Student: The target is the Type I restriction modification DNA specificity domain-containing protein from Ligilactobacillus salivarius.

Target sequence: MKLNELVKIESGINSVRVKDQNHTLYTIEDVNYDLGHGEDYQHDKASGKSITARGDIVINTVSNLASVVHSRNAGKMLNQIFLRLNILDENTLDPWYLCYLLNKSEYIRYQEAAIMDGSVIRKLTKANLEDLEINLPEVVDQKKMGKAYKEIMKKYTLAMEKAELERDLYLQMLGEKDLNNREAV

Starting minibinder: DFGDYVEGLVEADELYIQHLREALKSRKLKRVFERLVKAARPEAFDDPAAVQAMLDAVLEAARQ

Folding the sequences together gives this model.
């Protein structure tokens, strides 16, 4: 089946045409944060056109990286490099499973590559996403896969933080040793 | 369930990270660290097991 049968896709706003003094842009750094800090899924009502809400599914059309928007990154503006995918029926498509497919499915990545090679504009478009072929398992299996993806991405984020804190603890030991060496008289 | 297994690993990492943060910011634990380093023989810093034991002692104190 095609992705267009499962989601309604919205383009972000051309930020040059809209002056918005109260919203910051949603960025690739925010995509990475949201992927690495997955929370219990909840889909909040959008507060405005092209403004993120918790649980929104978005994709950066330059990097081809999708996320599930974290509550911390709600209220940010989506510009034209982002597309928002509004799931028509969450009882048939799990949000985190869709995010997993967009980011990691070789079948989907192959289709995206073939489309972009045949395009004058080498950028993922709304139309190209709508035409993607999707094969879905039962929703109960999607939820298991989506949870696993979310927890795997969080595990990775925590591993990086753990490594940094352990480095800092070793550096503190080195500093204490240096002080002790200077006091040995 | 694989997702549940990974979630358990995440929860363990979160708890460990809390202890690491406390060990790094606590002035009480900083003094424990200082005393352990001062008491250690110089050659202990060439022994990875002795270095790890000192770090483990600070982390255990952070759990208190």
């Amino acid at each position: 089946m095609k992705l267009n049968e499962l989601v309604k896709i919205e383009s972000g706003i051309n930020s040059v045409r809209v002056k918005d003094q109260n919203h910051t842009l949603y960025t690739i750094e925010d995509v990475n944060y949201d992927l690495g800090h997955g929370e219990d899924y909840q889909h909040d009502k959008a507060s405005g056109k092209s403004i993120t809400a918790r649980g929104d599914i978005v994709i950066n059309t330059v990097s081809n990286l999708a996320s599930v928007v974290h509550s911390r990154n709600a209220g940010k503006m989506l510009n034209q490099i982002f597309l928002r995918l509004n799931i028509l029926d969450e009882n048939t498509l799990d949000p985190w499973y869709l995010c997993y497919l967009l980011n990691k499915s070789e079948y989907i990545r192959y289709q995206e590559a073939a489309i972009m090679d045949g395009s004058v504009i080498r950028k993922l478009t709304k139309a190209n996403l709508e035409d993607l072929e999707i094969n879905l398992p039962e929703v109960v299996d999607q939820k298991k896969m989506g949870k696993a993806y979310k927890e795997i991405m969080k595990k990775y984020t925590l591993a990086m933080e753990k490594a940094e804190l352990e480095r800092d603890l070793y550096l503190q030991m080195l500093g204490e040793k240096d002080l002790n060496n200077r006091e040995a008289v | 369930d694989f997702g549940d297994y990974v979630e358990g690993l995440v929860e363990a990492d979160e708890l460990y990270i809390q202890h690491l943060r406390e060990a790094l910011k606590s002035r009480k634990l900083k003094r424990v660290f200082e005393r352990l380093v001062k008491a250690a023989r110089p050659e202990a810093f060439d022994d990875p097991a002795a270095v790890q034991a000192m770090l483990d002692a600070v982390l255990e104190a952070a759990r208190q």

Tutor: Everything said here about structures and binding comes from computational prediction, not measurement.

Student: The binder's Leu59, in helix 4, rests against the target's Leu169. Would the L59K variant be a stronger or a weaker candidate for binding?

Tutor: Stronger, the predictions suggest, so it becomes the parent, the design that further swaps build on. Lys59 has no steady target contact. Elsewhere, binder Lys30 now meets target Leu169 and hydrogen-bonds to Gln172, while some other contacts lapse, so the benefit may be indirect.

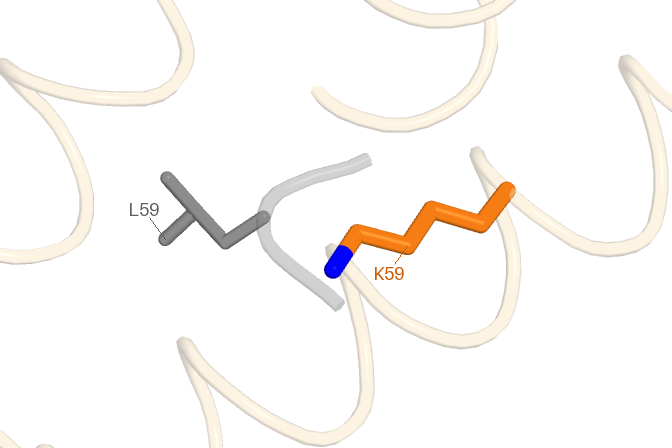
L59K, with the old side chain gray and the new one orange; target residues, otherwise blue, are too distant to draw. Here and below, any dashes link polar atoms that lie close in one sampled model; the description keeps to bonds found in a majority of the models.

Student: Binder Tyr16, in helix 1, lies against target Lys162 and Glu166, hydrogen-bonding to the latter. With Y16S, is binding tightened or loosened?

Tutor: Greatly loosened, by the look of the prediction. The variant cannot be reliably placed on the target. Serine keeps a hydroxyl but probably lacks the ring's reach and packing surface.

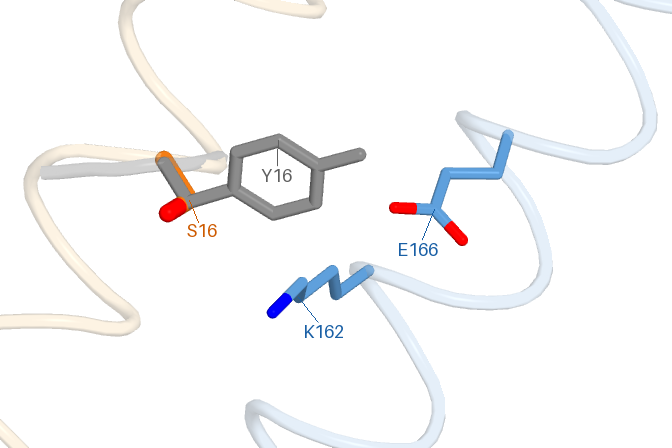
Y16S beside target Lys162 and Glu166.

Student: Binder Glu22, in helix 1, makes no lasting target contact. Say whether E22L hurts or helps.

Tutor: It is predicted to help, and this variant becomes the parent. Leu22 has no steady partner either, but binder Leu20, Arg27 and Phe33 gain contacts with target Lys162, Glu176 and Tyr170, respectively. Leucine may subtly change how the binder's helices settle.

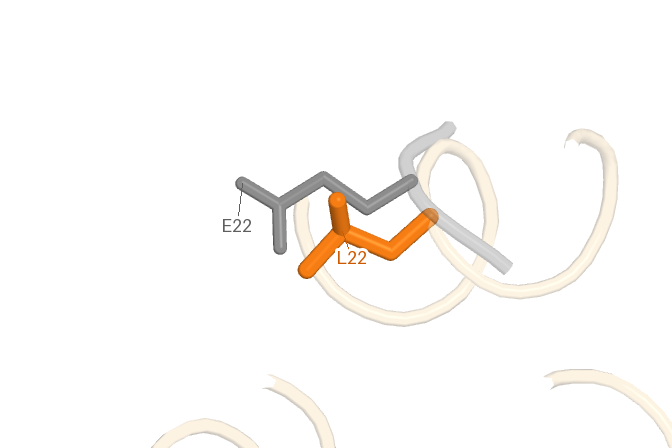
E22L, with no target residue near enough to draw.

Student: Binder Glu11, in helix 1, also lacks a regular target partner. Does binding get worse or better with E11Q?

Tutor: Most likely neither, as modelled, so the parent stays. Gln11 is similarly unengaged, suggesting that this charge matters little.

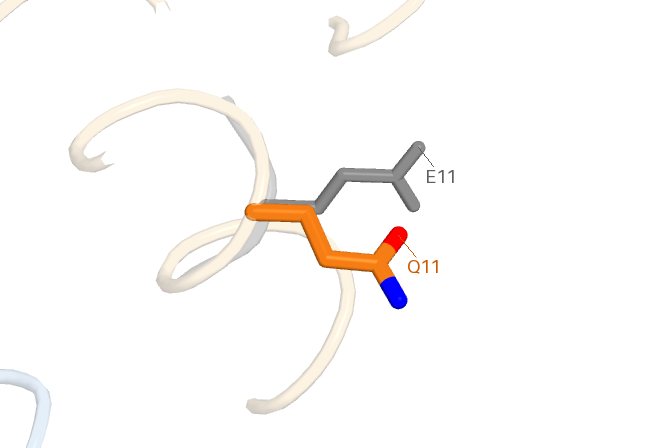
E11Q, with no target residue within drawing range.

Student: Binder Arg21, in helix 1, forms a salt bridge with target Glu161 and leans on Leu165. How does R21M look for binding?

Tutor: Unremarkable, with predicted binding about unchanged, and the swap is not kept. Methionine loses the bridge and only grazes Leu165, so that charge pair appears dispensable.

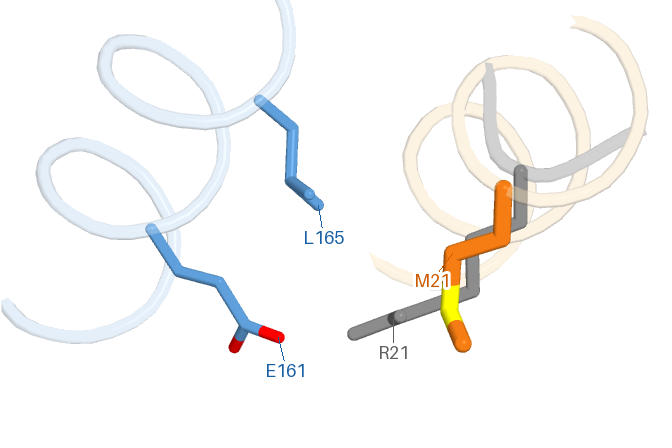
R21M beside target Glu161 and Leu165.

Student: Binder Glu7, in helix 1, forms a salt bridge with target Lys147 but also lies against the like-charged Glu151. Would E7H make a stronger or a weaker candidate?

Tutor: Neither; it seems equivalent in the predictions, and the parent stands. His7 gives up Lys147 but touches and hydrogen-bonds to Glu151. The new bond and reduced repulsion may offset the lost bridge.

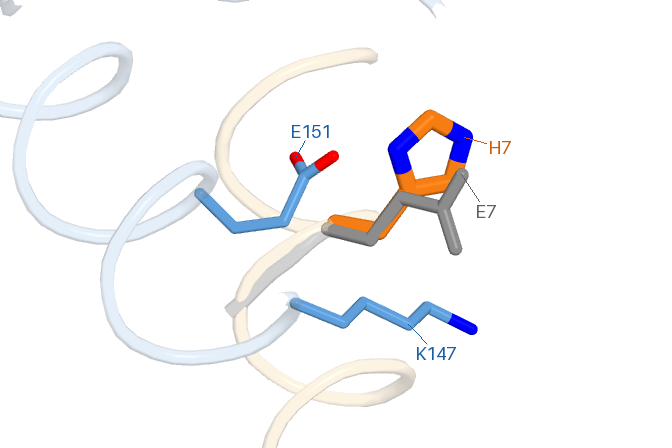
E7H beside target Lys147 and Glu151.

Student: Binder Arg27, in helix 2, touches target Glu176. With R27E, is binding tightened or loosened?

Tutor: Loosened, going by the model, so arginine stays. Glu27 still touches Glu176, bringing two negative charges together, and their repulsion is the likely cost.

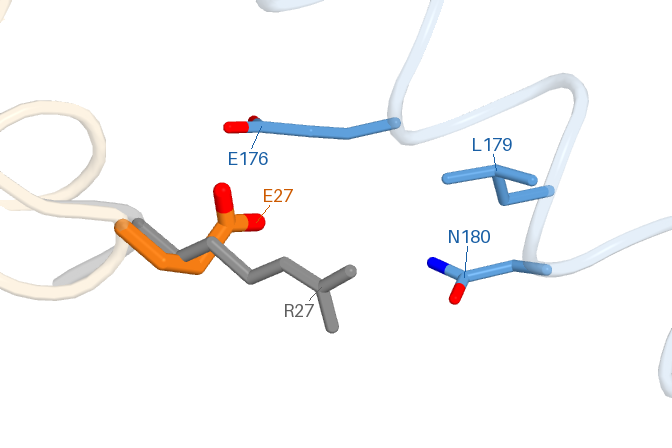
R27E beside target Glu176, Leu179 and Asn180.

Student: Binder Ile17, in helix 1, nestles among target Leu158, Glu161, Lys162 and Leu165. Does I17W hurt or help?

Tutor: It hurts predicted binding badly, and no dependable bound arrangement emerges. Tryptophan is probably too bulky for the space between those leucines and the carbon stems of the charged residues.

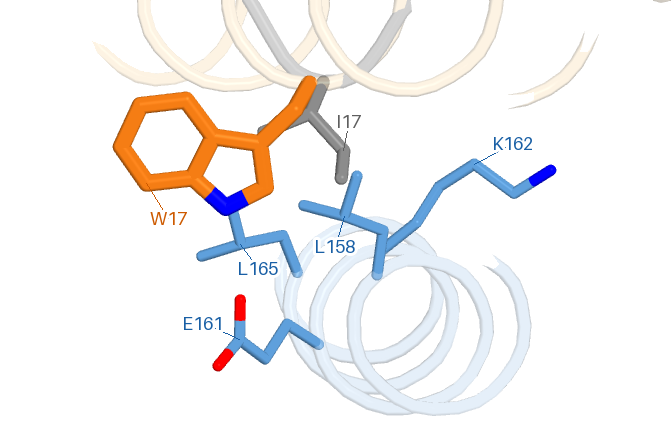
I17W beside target Leu158, Glu161, Lys162 and Leu165.

Student: Back at binder Arg21, with its bridge to target Glu161 and contact with Leu165, can you tell me whether binding gets worse or better with R21K?

Tutor: Most likely neither, by the computation, so the parent is unchanged. Lysine preserves both interactions. Since methionine fares similarly, the position seems tolerant of long, flexible side chains, positive or neutral.

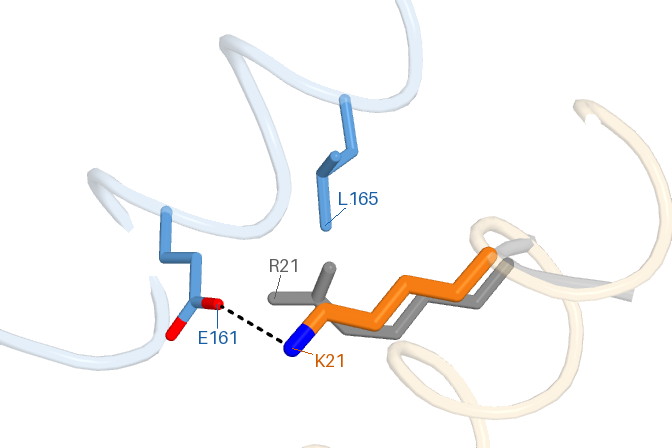
R21K beside target Glu161 and Leu165.

Student: Binder Leu20, in helix 1, sits against target Lys162, Leu165 and Glu166. How does L20N look?

Tutor: Very poor; predicted binding deteriorates sharply. The binder's placement becomes uncertain. Asparagine is similar in size, but burying its polar amide probably costs hydrogen bonds to water while sacrificing leucine's hydrophobic packing.

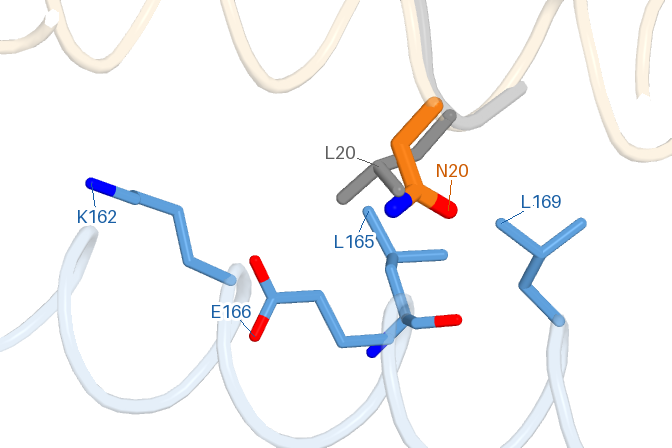
L20N beside target Lys162, Leu165, Glu166 and Leu169.

Student: Binder Ala23, in helix 1, touches target Leu169. Would A23F be a stronger or a weaker candidate?

Tutor: Far weaker, according to the prediction, which finds no trustworthy fit. There is probably room for a methyl group here, whereas a phenyl ring would push the helices apart.

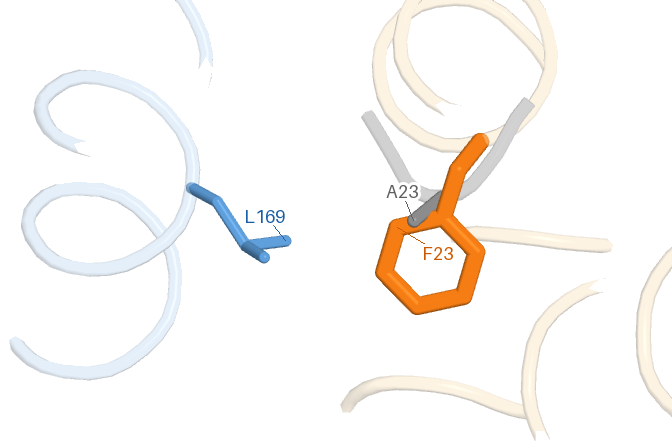
A23F beside target Leu169.

Student: The parent still has Tyr16, touching target Lys162 and hydrogen-bonded to Glu166. With Y16K, is binding tightened or loosened?

Tutor: Much loosened, as modelled. Lys16 touches Lys162, a like charge, and fails to pair with Glu166. Binder Lys30 also loses target Leu169 and Gln172, although binder Phe2 and Arg27 gain contacts. Together with serine, this suggests that neither a hydroxyl nor length alone replaces tyrosine.

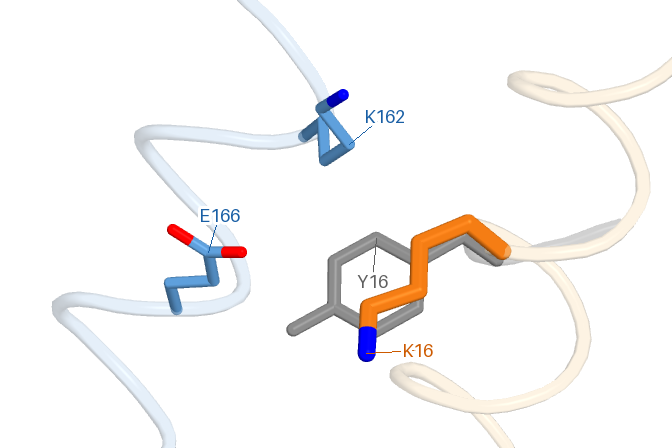
Y16K beside target Lys162 and Glu166.

Student: Binder His19, in helix 1, has no persistent target contact. Say whether H19F hurts or helps.

Tutor: It helps in the predictions, and this variant is the new parent. Phe19 has no persistent target contact either, so the contacts do not explain the gain.

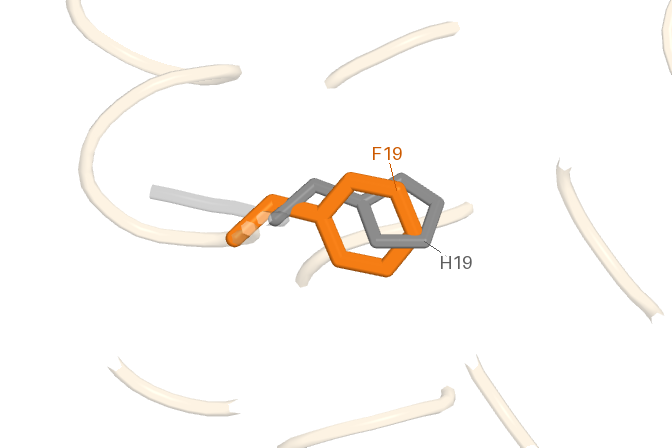
H19F, with no target residue close enough to show.

Student: Binder Glu7 still bridges to target Lys147 and lies beside Glu151. Does binding get worse or better with E7K?

Tutor: Much worse, the model indicates, so glutamate stays. Lys7 touches Glu151 without forming a salt bridge, the Lys147 contact disappears, and contacts shift farther along the binder. Histidine loses the same bridge harmlessly in an earlier parent, so the trouble may be a positive charge near Lys147, with no compensating hydrogen bond.

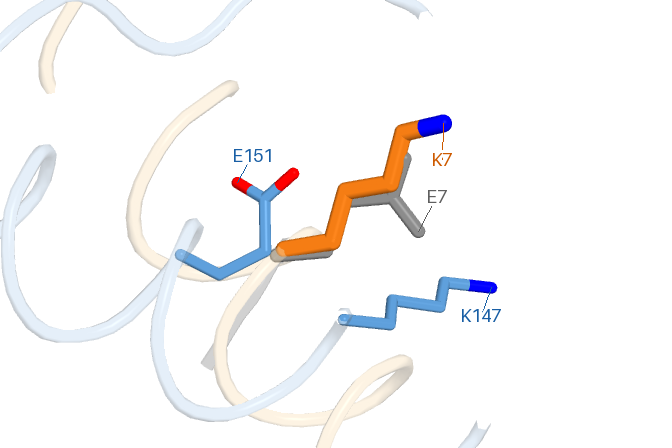
E7K beside target Lys147 and Glu151.

Student: Binder Val6, in helix 1, presses against target Glu151 and Ile152. How does V6S look for binding?

Tutor: Poor; computed binding deteriorates greatly. Ser6 only brushes Glu151 and loses Ile152. Binder Leu9, Phe33 and Glu34 also lose interactions with target Lys155, Tyr170 and Lys177, respectively. Valine's nonpolar branches probably anchor this end of the helix.

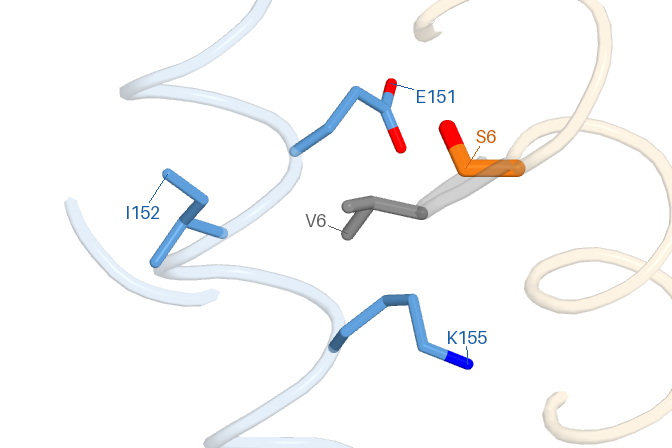
V6S beside target Glu151, Ile152 and Lys155.

Student: Binder Arg27 still rests on target Glu176. Would R27P be a stronger or a weaker candidate?

Tutor: Neither; its predicted binding is about equivalent, and the parent is retained. Proline keeps the Glu176 contact. A positive charge thus seems unnecessary here, which supports repulsion as the problem with glutamate.

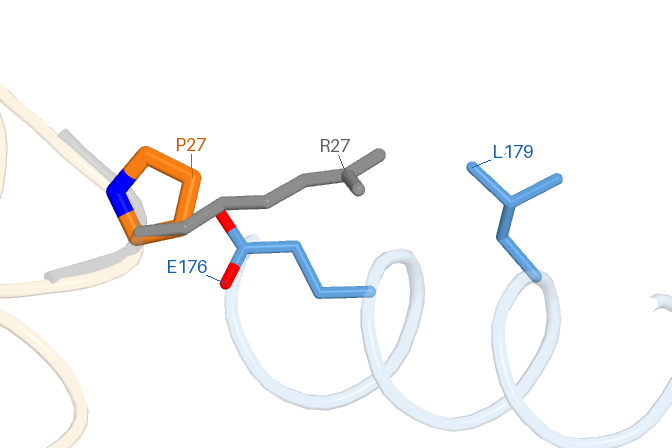
R27P beside target Glu176 and Leu179.

Student: Which design comes out best overall?

Tutor: The one carrying L59K, E22L and H19F. It is predicted to bind far better than the start, with a confidently modelled interface, although none of the three new residues steadily touches the target.

Its sequence is: DFGDYVEGLVEADELYIQFLRLALKSRKLKRVFERLVKAARPEAFDDPAAVQAMLDAVKEAARQ

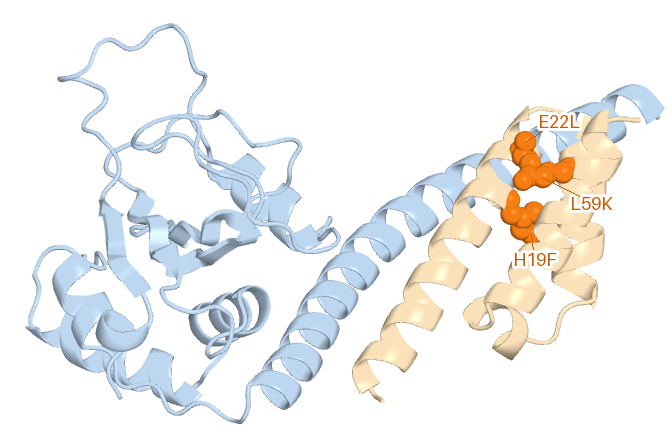
The whole final complex, with the target pale blue, the binder pale orange and side chains that differ from the start as orange spheres.

Student: What does this target want from a binder?

Tutor: The predictions favor a binder helix laid along the target's helical face from Lys147 to Leu169. On the binder, they favor nonpolar Val6, Ile17 and Leu20, a small residue at 23, and tyrosine at 16 to pack and hydrogen-bond with target Glu166.

In the final model, binder Asp13 also bridges to target Lys155 and Lys162, while Lys30, Phe33 and Glu34 of binder helix 2 cover the target from Leu169 to Lys177, though no swap tests them. Binder positions 11 and 21 look tolerant, and positions without direct contacts are worth exploring.

The predictions argue against making binder positions 6 or 20 polar, crowding 17 or 23 with large rings, and replacing Tyr16 with serine or lysine. They also disfavor lysine at binder position 7, near target Lys147, and glutamate at 27, against target Glu176.